# Fitting a minibinder to the MPN domain of a UPF0758 protein

The surface covered by the binder was a largely hydrophobic patch of β-sheet, flanked by helices and a loop and edged with charged residues. It belonged to the MPN domain of a UPF0758 protein from Rhodobacter capsulatus, and the binder was a 68-residue miniprotein.

Target sequence: VLSSWQALLDYCHTAMAHRPTEQFRVLFLDRKNLLIADEEQARGTVDHVPVYPREVVKRALELDASALILVHNHPSGDPTPSQADIAMTDQIRHAAEALGLVLHDHLVIGKGRELSFRAEGLL

Starting binder: QLTEERRFYRARTRVIVLNAKAVKRGPDKPFALETFRDEDGRFMFRLTTGDDVQELTLEEVEEALEQQ

In silico complex, binder last:
Amino acid sequence: VLSSWQALLDYCHTAMAHRPTEQFRVLFLDRKNLLIADEEQARGTVDHVPVYPREVVKRALELDASALILVHNHPSGDPTPSQADIAMTDQIRHAAEALGLVLHDHLVIGKGRELSFRAEGLL
Amino acid sequence: QLTEERRFYRARTRVIVLNAKAVKRGPDKPFALETFRDEDGRFMFRLTTGDDVQELTLEEVEEALEQQ
């Protein structure tokens, strides 16, 4: 039986060939950080229309999630978050925390690069 | 130039995201992930699949992720 470590190493080599779409996604996680659901947001999420924090946290509660990760693509290839990205993330964090959910991170995907809000001190 | 704490958060997010992709695509079993600090204050990752438990340092996880 392969160890968890070996499985991670093997997956890293194969998984990096496919990049996320140009949409906003929410990863809903349990307390052990296992994926419950990976859901794309409805239209309007990337084109200056903010994601609706109420709908994100409503969905988290329906799924009995404990934590969230936000994943967002920039078609330009530059993962630098916009001011709108920062404001939206803060709104989701506030709503989530009020309901006992944890927003682990927001990952912005560019071309060959990504940015973690937590790693950049934005969360 | 990231602090150790910020490197930890980046690594944790990457591991969670890759594990989620494995659930959706791969034949490999997903693992539970816990994180903690050891007795010396170092960031640790605990990966669990069934009865198999493996504990890794931040540096070991970063190496597996090929240094980003």

The binder's first helix lay across the target's Leu29, Leu35, Ile69 and Leu107, while its first strand met the target loop at Lys32 and Asn33. All structures and binding outcomes here were predicted by computer, not measured. Each mutant was built from, and compared with, the best design up to that point, called the working design. Swapped residues always belong to the binder.

## Mutant 1

With methionine in place of Val17, serine in place of Asn19 and alanine in place of Lys21, computed binding went up. Valine had reached only the target's Leu107, whereas the longer, flexible methionine also met Leu27 and Val71, plausibly filling the hydrophobic patch better. Ser19 stayed peripheral, and Ala21 gave up lysine's contact with target Tyr11. The whole binder also shifted, so no single swap could take the credit. This became the working design.

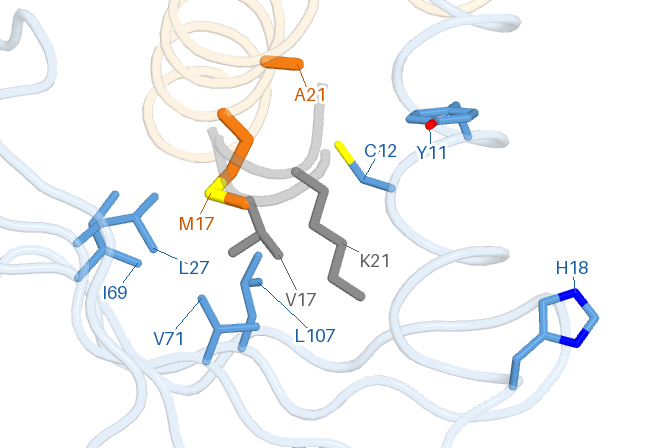
Methionine for Val17 and alanine for Lys21 near target Tyr11, Leu27, Val71 and Leu107, with old side chains gray, new ones orange and target residues blue. The close-ups each come from a single predicted structure, whose polar contacts are dashed; the text goes by what most predictions agree on, which may be fewer bonds.

## Mutant 2

Phenylalanine in place of Met17, methionine in place of Leu18 and arginine in place of Val23 were together predicted to be harmful. Phe17 kept methionine's partners and added the target's Leu8 and Ile69, while Arg23 stayed against Leu35. Position 18 traded target Trp5 and Leu8 for Leu2, which may have been the cost.

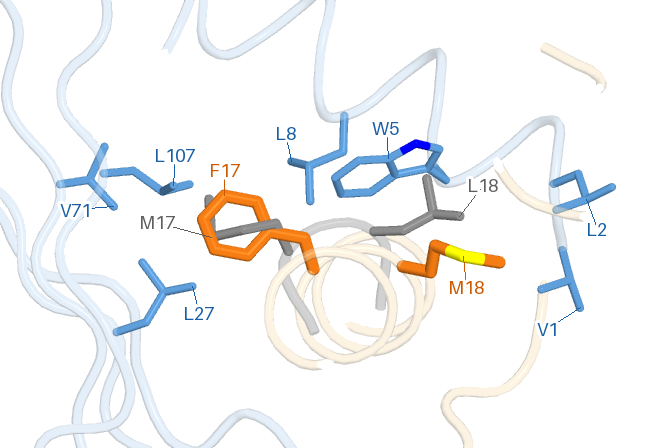
Phenylalanine for Met17 and methionine for Leu18, with target Leu2, Trp5, Leu8 and Leu27.

## Mutant 3

Lysine in place of Leu33 and phenylalanine in place of Glu34 made the binder far less likely to bind, by the model, which could no longer place it reliably. Leu33's backbone had hydrogen-bonded to target Lys32 and Asn33. Putting a positive charge near Lys32 while removing a negative one may have disturbed that pairing.

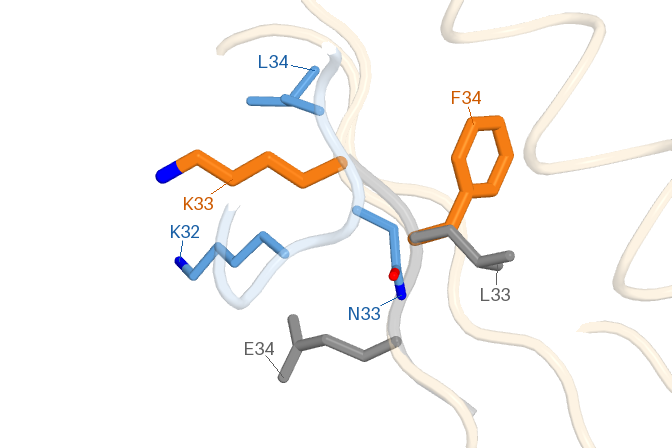
Lysine for Leu33 and phenylalanine for Glu34, overlaid on the earlier pose beside target Lys32 and Asn33.

## Mutant 4

This mutant carried tyrosine in place of Arg12, asparagine in place of Leu47 and phenylalanine in place of Leu65. Computed binding fell sharply, leaving no trustworthy pose. Arg12 had rested on target His104, and the leucines had been near target Trp5. Polar asparagine at a hydrophobic strand position could also have unsettled the binder's own fold.

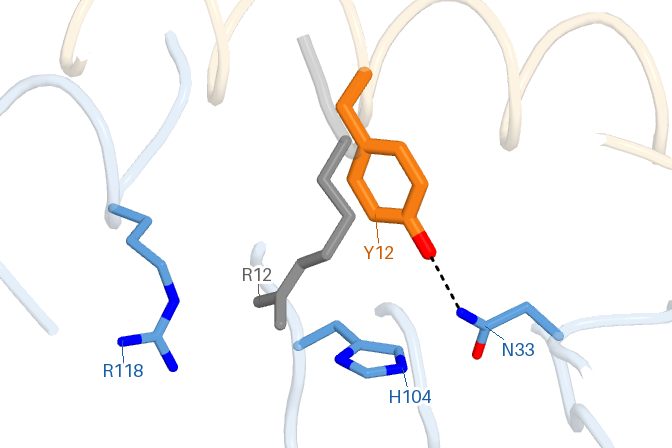
Tyrosine for Arg12, with target Asn33, His104 and Arg118.

## Mutant 5

Glutamine in place of Ala20, tyrosine in place of Leu33 and leucine in place of Ala64 were predicted to be severely damaging. Ala20 had sat against target Leu35, Leu33 along the target loop, and Ala64 against target Leu2 and Trp5. Every swap added bulk, so crowding was plausible, though the new pose was too uncertain to show it.

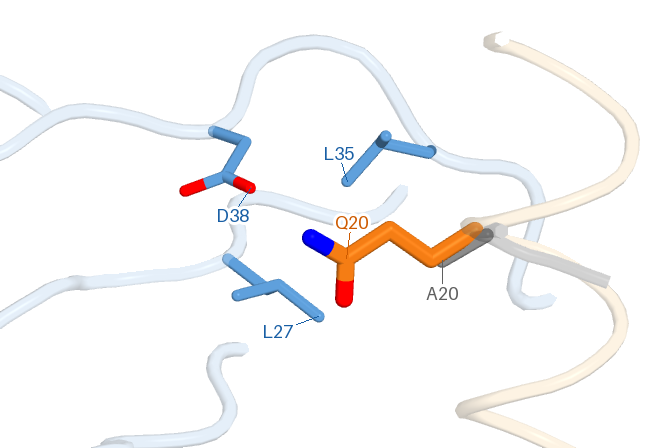
Glutamine for Ala20, overlaid on the earlier pose near target Leu27, Leu35 and Asp38.

## Mutant 6

With tyrosine in place of Arg12, phenylalanine in place of Ser19 and tryptophan in place of Arg25, the modelled interface deteriorated badly and no dependable pose remained. The old side chains had met target His104, grazed Leu34 and leaned on Tyr11, respectively. Large rings may have been hard to fit at these positions.

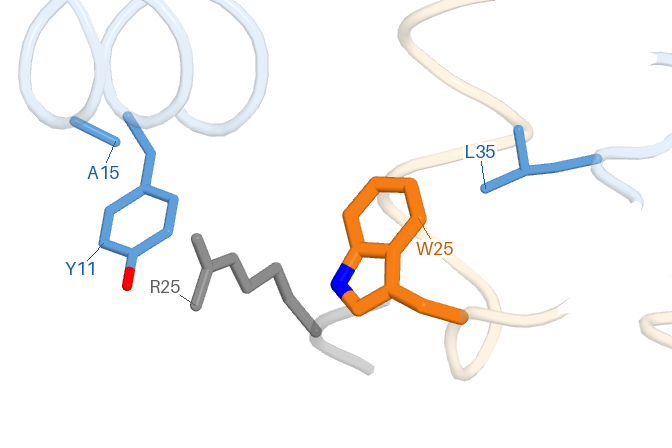
Tryptophan for binder Arg25, overlaid on the earlier pose near target Tyr11 and Ala15.

## Mutant 7

Alanine in place of Arg25 and phenylalanine in place of Leu65 were predicted to be tolerated, with no real gain, so the working design stood. Alanine still touched target Tyr11, and phenylalanine kept Trp5 while adding Leu9. This suggested that the binder's Arg25 was dispensable, and that Phe65 had not been the main problem in mutant 4.

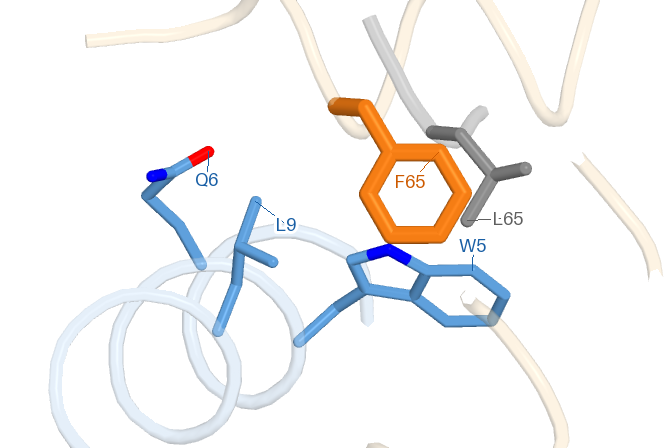
Phenylalanine for Leu65, with target Trp5, Gln6 and Leu9.

## Mutant 8

Phenylalanine in place of Leu18 and glutamate in place of Lys24 sent computed binding down. Phe18 left the target's Trp5 and Leu8 for Leu2 and Ser4, much as methionine had. Lys24 had formed a salt bridge with target Asp38, where glutamate now set like charges side by side. Either change could have hurt.

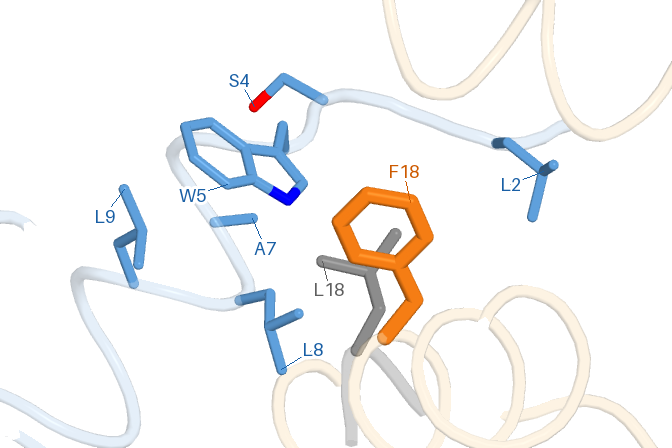
Phenylalanine for Leu18, with target Leu2, Ser4, Trp5 and Leu8.

## Mutant 9

Methionine in place of Leu2 and leucine in place of Ala20 were predicted to be very harmful. Each kept its target partner, Ala119 and Leu35 respectively. Elsewhere, however, binder Arg14 lost its salt bridge to target Glu114, and Met17 lost target Val71. The larger residue at position 20 may have nudged the helix out of its seat.

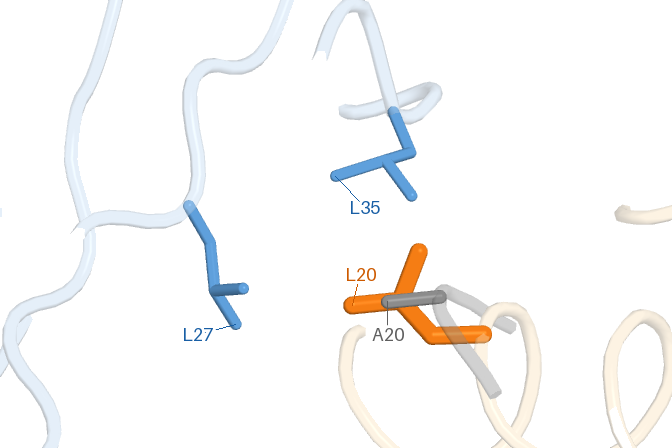
Leucine for Ala20, with target Leu27 and Leu35.

## Mutant 10

Given lysine in place of Thr13, arginine in place of Lys24 and tryptophan in place of Leu65, the binder was much less likely to bind, by the model, and its position became uncertain. Lys24 had paired with target Asp38, and Leu65 had touched Trp5. Thr13 had hydrogen-bonded to target Asp105 while nestling against Leu107, a fit that a long side chain might not reproduce.

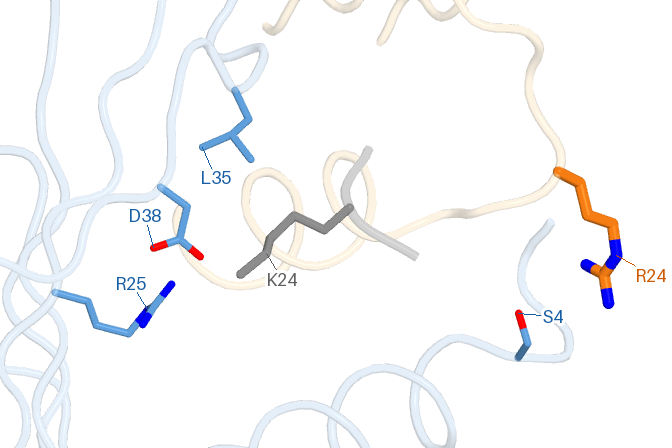
Arginine for Lys24, overlaid on the earlier pose near target Arg25, Leu35 and Asp38.

## Mutant 11

Tyrosine in place of Thr13, leucine in place of Arg14 and leucine in place of Phe31 brought a steep drop in computed binding, with no credible pose. Phe31 had only brushed the target. The likelier causes were the loss of threonine's compact fit at target Asp105 and of arginine's salt bridge to Glu114.

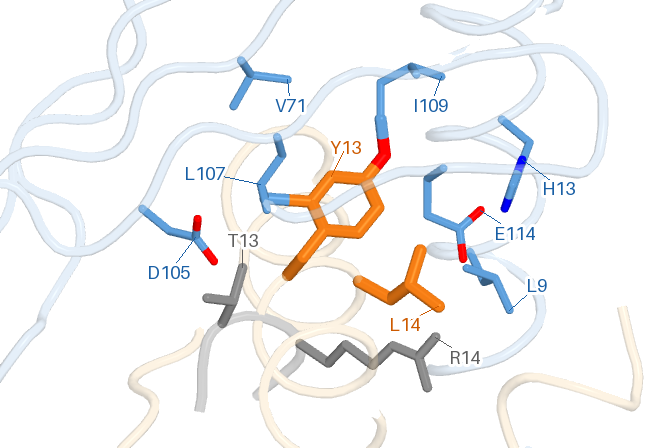
Tyrosine for Thr13 and leucine for Arg14, with target Asp105, Leu107 and Glu114.

## Mutant 12

Leucine in place of Met17, leucine in place of Lys24 and methionine in place of Arg25 left computed binding about level, and were not kept. Leu17 held target Leu27 but exchanged Val71 and Leu107 for Trp5, while Met25 stayed on Tyr11. Leu24 still lay against target Leu35 and Asp38, so the salt bridge there appeared optional.

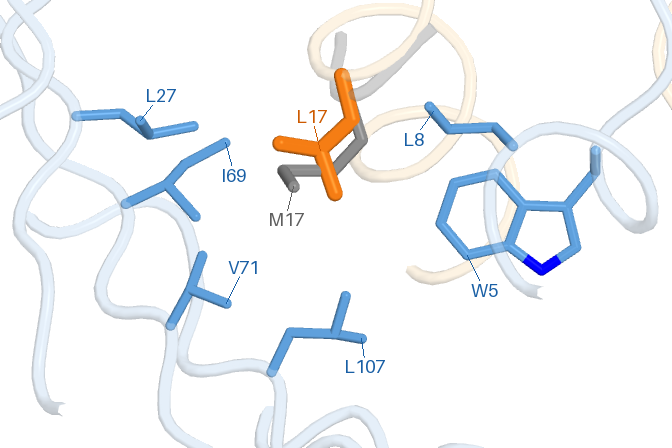
Leucine for Met17, with target Trp5, Leu27, Val71 and Leu107.

## Mutant 13

Tryptophan in place of Arg6 and leucine in place of Gln68 were predicted to be highly damaging, and the model found no convincing placement. Arg6 had touched target Ala119, and Gln68 target Gln6. A rigid ring may have crowded the helix carrying Ala119, but these contacts did little to explain so large a loss.

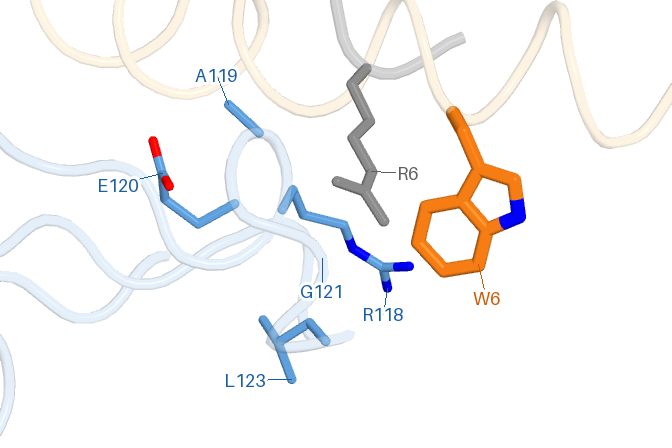
Tryptophan for Arg6, overlaid on the earlier pose near target Arg118, Ala119 and Glu120.

## Mutant 14

With methionine in place of Leu2, isoleucine in place of Leu18 and valine in place of Asp28, the modelled interface deteriorated drastically, leaving the pose unresolved. Leu2 had met target Ala119, and Asp28 had skimmed Ser4. Isoleucine, branched close to the backbone, may not have matched Leu18's fit against target Trp5 and Leu8.

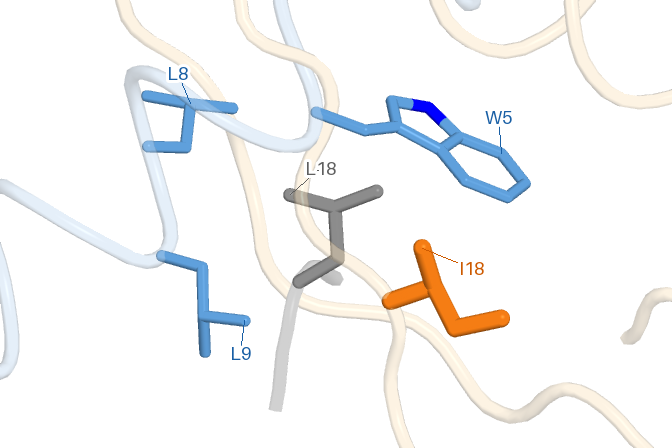
Isoleucine for Leu18, overlaid on the earlier pose near target Trp5, Leu8 and Leu9.

## Mutant 15

Phenylalanine in place of Arg12 and isoleucine in place of Leu47 cut computed binding heavily, and no reliable pose emerged. Leu47 had made only glancing contact with target Trp5. As in mutants 4 and 6, a ring replaced the arginine lying on target His104. That hinted that arginine suited this spot despite the nearby positive charge of target Arg118, though it was never swapped alone.

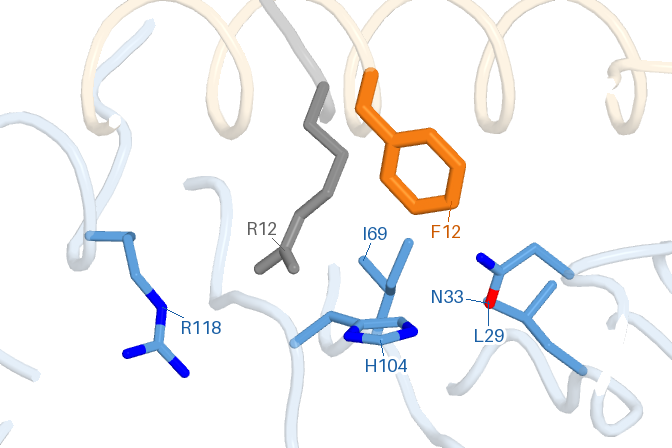
Phenylalanine for Arg12, with target Leu29, Ile69, His104 and Arg118.

## Mutant 16

Glycine in place of Arg6 and proline in place of Phe31 were predicted to be advantageous. Glycine kept only faint contact with target Ala119. Proline settled against target Trp5, which phenylalanine had merely grazed, and binder Leu18 gained target Cys12. Proline often sits well on aromatic rings and may have stiffened its loop, but the swaps were not separated. Both entered the working design.

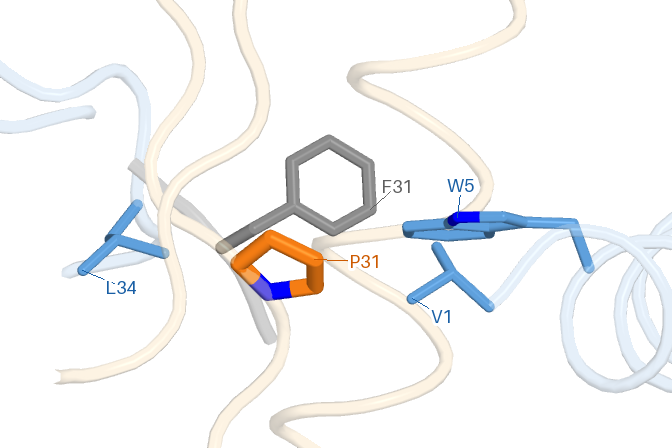
Proline for Phe31, with target Val1, Trp5 and Leu34.

## Mutant 17

Proline in place of Tyr9, valine in place of Leu47 and isoleucine in place of Leu56 were predicted to be very damaging, with no well-defined pose. Tyr9 had covered target Arg118 and Ala119, while Leu47 had brushed target Trp5 and Leu56 had met target Leu2. Proline removed the tyrosine ring and, lacking a backbone NH, may have kinked the main binding helix.

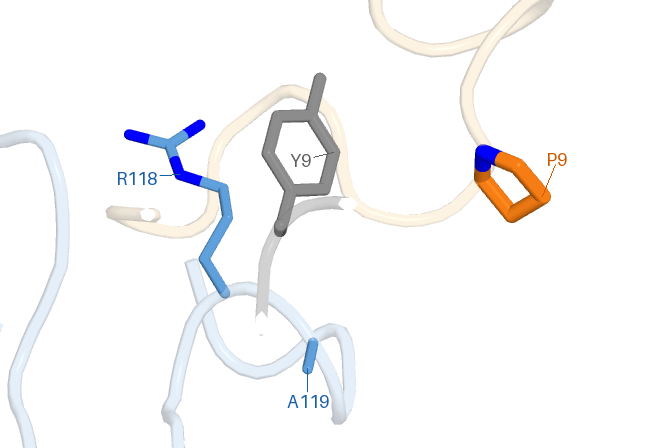
Proline for Tyr9, overlaid on the earlier pose near target Arg118 and Ala119.

## What this target wants from a binder

The best design overall was mutant 16, carrying Gly6, Met17, Ser19, Ala21 and Pro31. Its modelled interface was confident, and it was predicted to be far more likely to bind than the starting design.

Final binder: QLTEEGRFYRARTRVIMLSAAAVKRGPDKPPALETFRDEDGRFMFRLTTGDDVQELTLEEVEEALEQQ

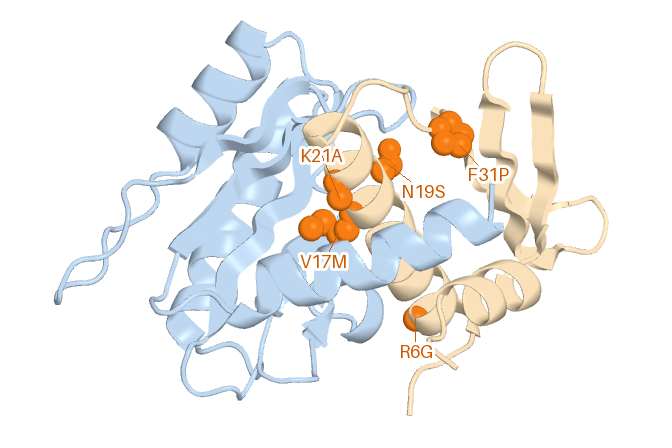
The final complex, with the target pale blue, the binder pale orange and side chains changed from the start as orange spheres.

Although swaps were only tried in groups, the predictions favored a hydrophobic helix face. Ile16 lay on target Leu29 and Ile69, flexible Met17 on Leu27, Val71 and Leu107, Leu18 on Leu8, Leu9 and Cys12, and small Ala20 on Leu35. Polar residues anchored that helix, with Arg12 at target His104, Thr13 at Asp105 and Arg14 at Glu114, while Tyr9 covered target Arg118 and Ala119. Beyond it, the predictions favored Pro31 against target Trp5 and Leu33's backbone bonded to the target loop.

Positions 25 and 65 accepted some variation, and position 24 took lysine or leucine. The predictions disfavored mutants with rings at position 12, larger residues at 13 or 20, replacements for Leu18 or Leu33, a negative charge facing target Asp38, or proline within the binding helix.